# Side-chain changes in a minibinder against a bacterial response regulator

The target was a bacterial response regulator.

Target sequence: MKKILVVEDDPVNQMILMDFLAANGYQTIAAASGPEGIEQFDKTGPDLCLVDVQLPRKNGFELVREIKSRGTSTPVLLMSAVYTDQDQSTRTVQLGTLADGYLTKPFDLVYLLAQVRQLLGEASG

Starting binder sequence: QIRYLSLKEFDRLYEKYKNNPDEELRAELINAALNILTGEGYKYAGYGIELTEKQFKRYYKMYKELL

A model of the two together, with the target as the first chain:
Amino acid sequence: MKKILVVEDDPVNQMILMDFLAANGYQTIAAASGPEGIEQFDKTGPDLCLVDVQLPRKNGFELVREIKSRGTSTPVLLMSAVYTDQDQSTRTVQLGTLADGYLTKPFDLVYLLAQVRQLLGEASG
Amino acid sequence: QIRYLSLKEFDRLYEKYKNNPDEELRAELINAALNILTGEGYKYAGYGIELTEKQFKRYYKMYKELL
């Protein structure tokens, strides 16, 4: 069973995402901050990380950088409440330089699941 | 496309789903429940949903049953 680390500081958002992923057959690991995210990454060795860009004290871009600095191939999906107006393509390019994928909120949970499965190699099974 | 459902519209579609399950409707309800519970879709559109504690528990239960 694949493990997904969910880094999200809003407890409602975190609960809802973890419930959805668990219902689709994944183990979920919670972290509510950048430092806790790194701690849980090192402790649990997740198969995928789902990281909110808007984290207290340390933004999600810095967290992705720290995860990747460990020399890992672990995929990281960024989540952002970026509106789909004229600035999104520029932000997506900046956000995507290190991350393996990018989701804008409010996102389609079916699309989220498809992205997770693709990055975990489950569609090729 | 994100569809903003009032609580009343959500309730009607949820009952329709319970009476006649359909995978496309289930997916729409799951996404709508996410937006109701988190407020994320409504913040994007400039709207806010304020749920009472009772309402939150009710819609969260419906969300869990859709999963």
């Amino acid at each position: 069973m694949k493990k997904i680390l969910v880094v999200e500081d809003d407890p409602v958002n975190q609960m809802i995402l973890m419930d959805f992923l668990a219902a689709n057959g994944y183990q979920t690991i919670a972290a509510a901050s950048g430092p806790e995210g790194i701690e849980q990454f090192d402790k649990t060795g997740p198969d995928l990380c789902l990281v909110d860009v808007q984290l207290p004290r340390k933004n999600g871009f810095e967290l992705v950088r720290e995860i990747k600095s460990r020399g890992t191939s672990t995929p990281v999906l960024l989540m952002s409440a970026v509106y789909t107006d004229q600035d999104q393509s520029t932000r997506t390019v900046q956000l995507g330089t290190l991350a393996d994928g990018y989701l804008t909120k409010p996102f389609d949970l079916v699309y989220l699941l498809a992205q997770v499965r693709q990055l975990l190699g489950e569609a090729s099974g | 496309q994100i569809r903003y459902l009032s609580l009343k519209e959500f309730d009607r579609l949820y009952e329709k789903y319970k009476n006649n399950p359909d995978e496309e409707l289930r997916a729409e309800l799951i996404n709508a429940a996410l937006n109701i519970l988190t407020g994320e879709g409504y913040k994007y559109a400039g709207y806010g949903i304020e749920l009472t504690e009772k309402q939150f528990k009710r819609y969260y239960k419906m969300y869990k049953e859709l999963l």

All structures and binding outcomes here were predicted from computed models of the interface, not measured.

## Step 1: L67→F

The binder mutation L67→F ranked worse than the starting design and was dropped. Leucine, at the end of the chain, lay against the target's D19, F20 and A23. Phenylalanine reached the same residues, but the binder's K64 no longer packed against D19, so the larger ring may have disturbed its neighbour.

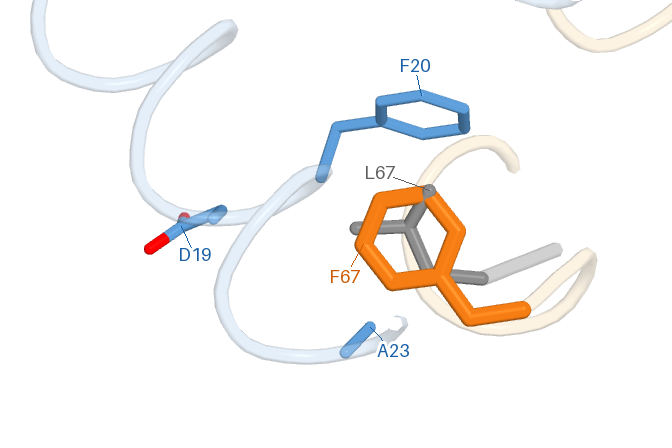
L67→F beside target D19, F20 and A23, with the old side chain gray, the new one orange and target residues blue. Here and below, any dashes link polar atoms that lie close in one sampled model; the text follows the consensus of the predictions, so the two can differ.

## Step 2: Y63→R

With Y63→R, computed binding went down sharply, and tyrosine stayed. From the binder's helix 4, Y63 had rested on the target's I16 and hydrogen-bonded to its backbone. The arginine variant could not be placed reliably on the target. A flexible, charged side chain was probably a poor substitute for a ring on this nonpolar surface.

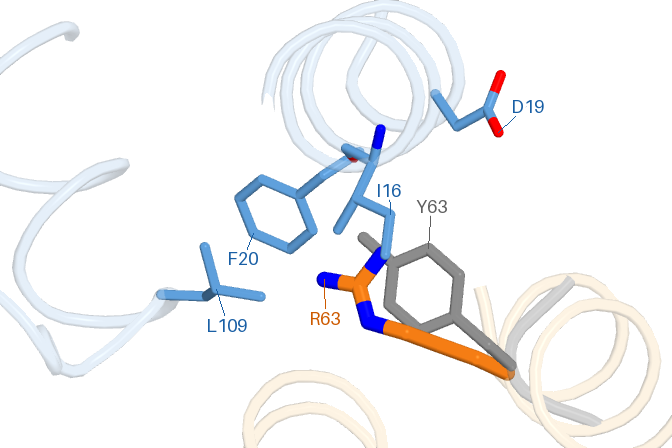
Y63→R, overlaid on the earlier pose, near target I16, D19, F20 and L109.

## Step 3: I30→V and F56→L

Together, I30→V and F56→L were predicted to destabilize the complex, and neither was kept. In helix 2, valine held on to the target's F20 but lost L109. In helix 4, leucine retained the target's V12 but lost M15. Both smaller side chains gave up nonpolar contact, so the cost could not be assigned to either alone.

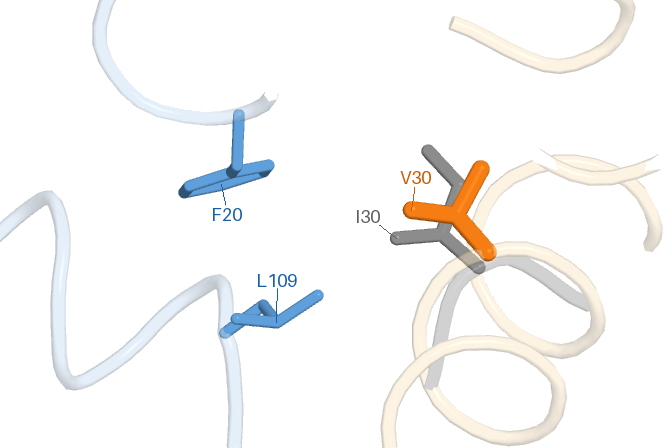
I30→V with target F20 and L109.

## Step 4: F56→T

F56→T ranked worse and was discarded. The phenylalanine ring had covered the target's V12 and M15, whereas threonine made no lasting contact. It was probably too short to reach this hydrophobic patch.

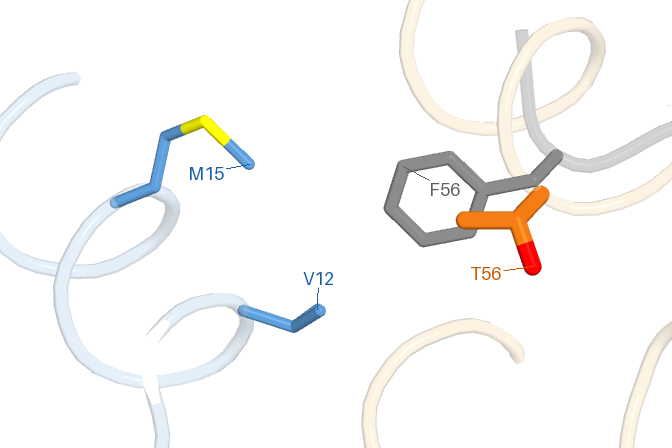
F56→T with target V12 and M15.

## Step 5: F56→I

Computed binding also went down with F56→I, leaving F56 in place. Although fully nonpolar, isoleucine lost the target's V12 and M15 just as threonine had. This suggested that the position needed reach and shape as well as hydrophobicity.

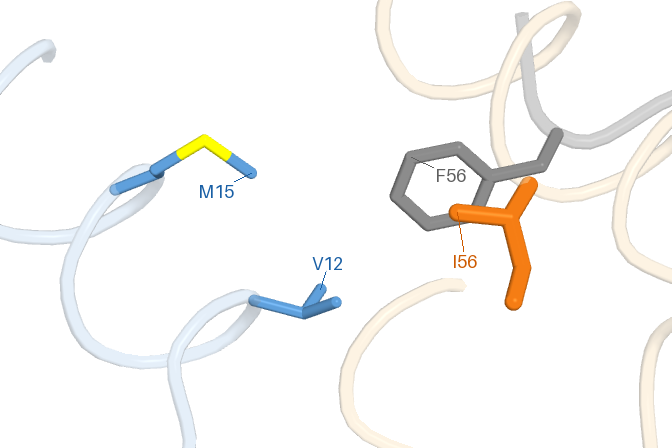
F56→I with target V12 and M15.

## Step 6: N35→F

N35→F left the ranking about the same and was not adopted. Asparagine in helix 2 had only grazed the target's P106, while phenylalanine settled against it. Aromatic rings often pair well with proline, but here the added contact brought no clear predicted benefit.

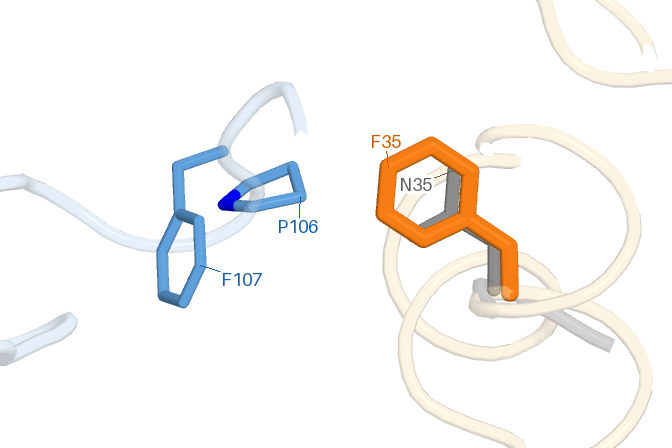
N35→F beside target P106 and F107.

## Step 7: E40→I and L67→F

The combination of E40→I and L67→F ranked far worse and was rejected. In helix 3, isoleucine kept glutamate's contact with the target's K105 and added P106. F67 behaved as before, with the binder's K64 again losing its packing against target D19.

Because L67→F alone had cost less, E40→I appeared to add to the damage. Isoleucine may have suited the charged end of K105 poorly, having no polar group to offer it.

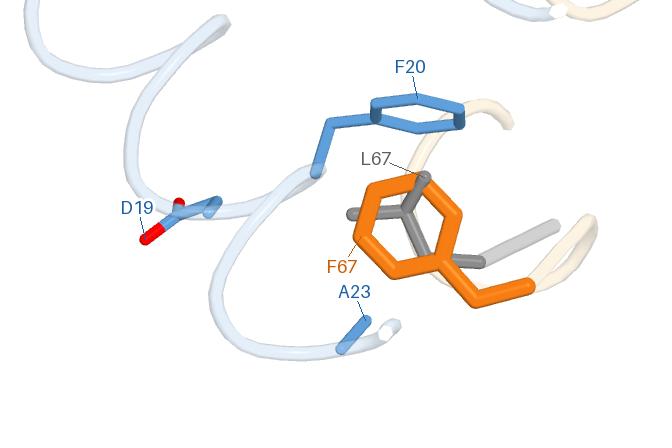
L67→F beside target D19, F20 and A23.

## Step 8: Y44→P

Computed binding was essentially unchanged by Y44→P, which was not retained. Tyrosine in helix 3 had leaned on the target's Y83 and P106, and proline had no persistent partner. Since proline can also disrupt a helix, a penalty would have been reasonable to expect. The contacts did not explain this tolerance.

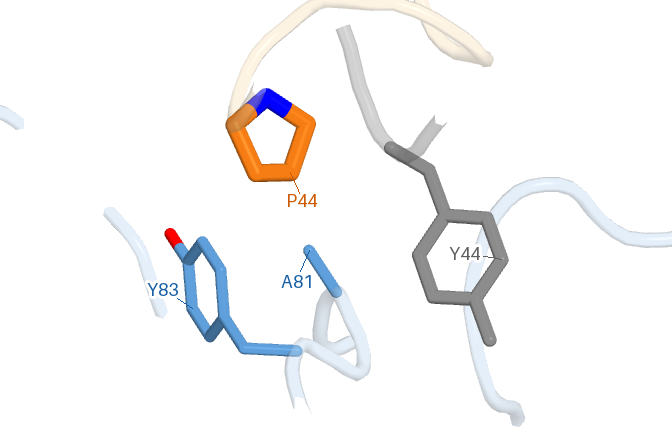
Y44→P near target A81 and Y83, with the old binder overlaid on the new pose.

## Step 9: L67→D

L67→D was predicted to destabilize the complex severely, so the starting sequence remained the best design so far. No dependable binding arrangement emerged for the variant. Leucine had sat against the target's D19, F20 and A23, where aspartate would probably have been repelled by D19 and poorly matched to the nonpolar side chains.

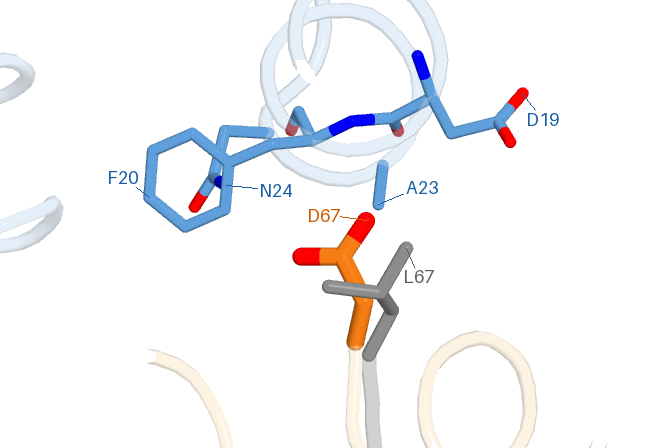
L67→D, overlaid on the earlier pose, near target D19, F20, A23 and N24.

## Step 10: L34→F

With L34→F, computed binding went up, and the variant became the best design so far. Leucine in helix 2 had touched the target's I16 and L109. Phenylalanine preserved those contacts and extended to L17 and F107. The larger ring appeared to fill hydrophobic space that leucine had left open, whereas the same substitution at binder position 67 had found no new partners.

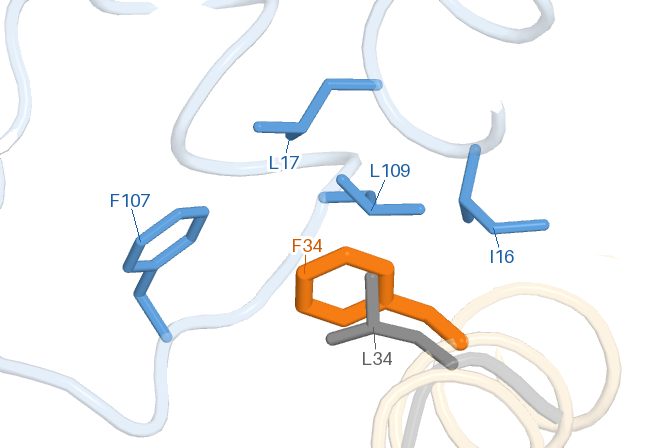
L34→F among target I16, L17, F107 and L109.

## Step 11: E40→Q and F56→L

Adding E40→Q and F56→L to the F34 design made no clear difference to its rank, and neither was carried forward. In that design, E40 formed a hydrogen bond with the target's N13 and a salt bridge with K105. Glutamine traded these for packing on P106 and a hydrogen bond to the F107 backbone, while L56 again lost the target's M15.

Elsewhere, the binder's I2 gained target P106 and F107, its K43 formed a salt bridge with target D10, and its N31 lost a hydrogen bond to target D108. Gains and losses may have cancelled.

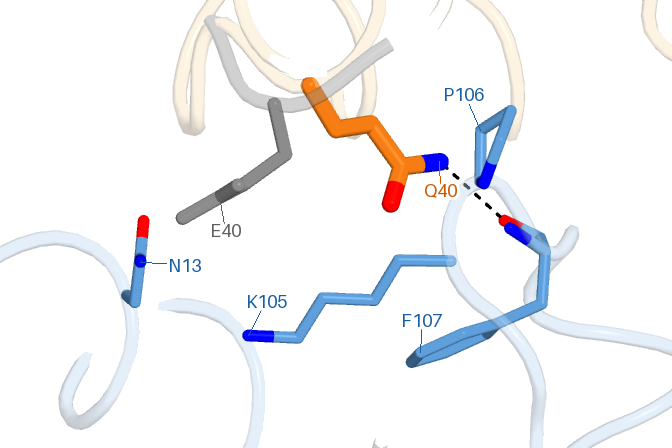
E40→Q with target N13, K105, P106 and F107.

## Step 12: N35→L and E40→Y

N35→L and E40→Y together were predicted to stabilize the complex, and both joined F34 in the best design so far. Tyrosine gave up glutamate's hydrogen bond and salt bridge but spread across the target's N13, K105, P106 and F107. L35 only brushed P106 and F107. The binder's I2 gained contact with that same pair, and its N31 lost the hydrogen bond to target D108.

Broad packing by the tyrosine ring was a plausible explanation, but neither mutation was tested alone, so the credit belonged to the pair.

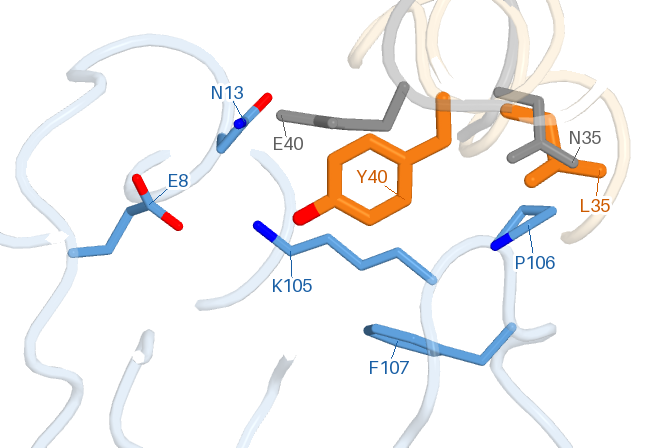
E40→Y and N35→L with target E8, N13, K105, P106 and F107.

## Step 13: L35→T and K64→A

The variant carrying L35→T and K64→A ranked worse and was set aside. Threonine lost the light contact with the target's P106 and F107, and alanine removed the packing and salt bridge with D19. The binder's N31 regained its hydrogen bond to target D108, while its Y44 lost target P106. The missing salt bridge could have mattered, though its effect was not isolated.

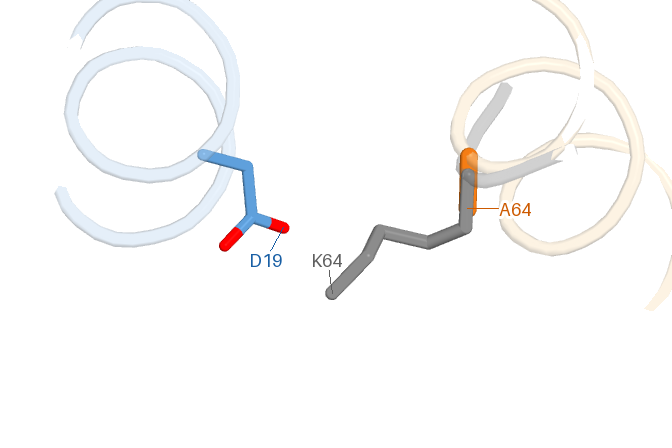
K64→A beside target D19.

## Step 14: T38→S

T38→S lowered computed binding, so threonine was retained. From helix 2 it had packed against the target's N13 and I16, which serine scarcely reached. The binder's Y44 also lost target P106, although its Y63 gained target L109. Serine keeps the hydroxyl but lacks the methyl group, suggesting that this small piece of nonpolar packing counted.

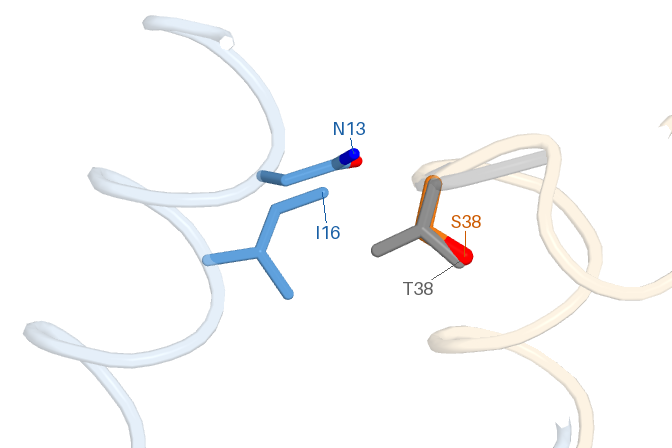
T38→S with target N13 and I16.

## Step 15: I30→F

I30→F ranked about level with the best design so far and was not taken up. Isoleucine now touched only the target's F20, while phenylalanine also reached L109 and V110. The binder's Y63 gained L109 as well. As in step 6, extra contact brought no clear gain, for reasons the contacts did not reveal.

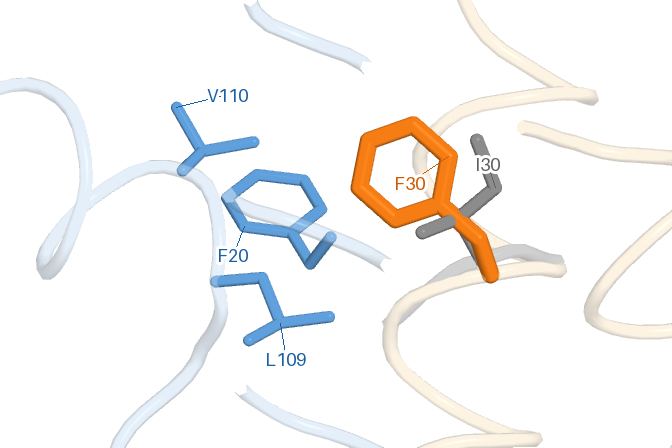
I30→F with target F20, L109 and V110.

## Step 16: N31→K and Y44→N

With N31→K and Y44→N, computed binding fell steeply, and both were rejected. N31 in helix 2 had packed against the target's D108 and hydrogen-bonded to the L109 backbone. Lysine replaced these interactions with a salt bridge to D108. Asparagine at position 44 lost tyrosine's contacts with target A81, K105 and P106, while the binder's Y40 gained a hydrogen bond to target E8 and contact with L17.

The tolerance of Y44→P might have pointed to N31→K as the cause, but Y44 had different partners in that earlier design, so the question stayed open.

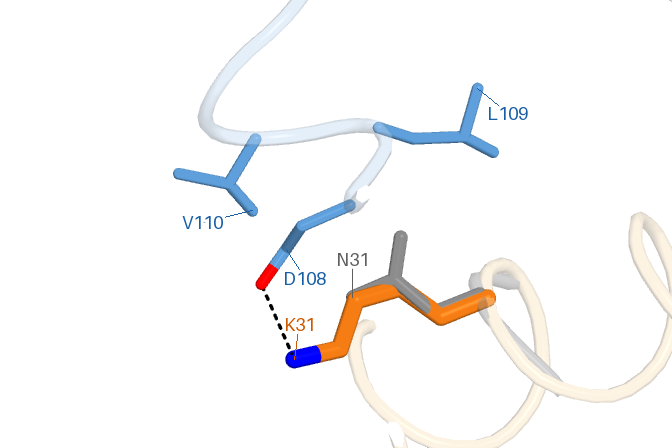
N31→K with target D108, L109 and V110.

## The final design and what the target favored

The best design overall came from step 12. It carried L34→F, N35→L and E40→Y, ranked far better than the start and had a confidently predicted interface.

Final binder sequence: QIRYLSLKEFDRLYEKYKNNPDEELRAELINAAFLILTGYGYKYAGYGIELTEKQFKRYYKMYKELL

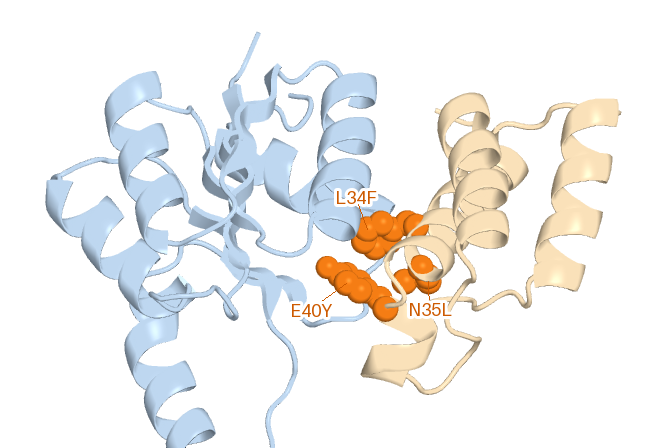
The final complex, with the target pale blue, the binder pale orange and side chains that differ from the start as orange spheres.

The predictions favored a binder that covered the target's hydrophobic surface with well-fitted side chains. The clearest cases were phenylalanine at binder position 34, against target I16, L17, F107 and L109, and phenylalanine at 56, over V12 and M15. They also favored threonine at 38 and tyrosine at 63, both against target I16, and leucine at 67 beside target F20 and A23.

Tyrosine at 40, lying along target K105 to F107, was favored in combination with leucine at 35. The binder's N31, with its backbone hydrogen bond, and K64, with its salt bridge to target D19, seemed worth keeping, as did Y44 in the final design, although that evidence came only from paired mutations.

The predictions argued against shortening binder positions 38 or 56, placing arginine at 63, and using aspartate or phenylalanine at 67, and probably against isoleucine at 40. Larger rings were not favored everywhere: phenylalanine at 30 or 35 added contact without raising computed binding.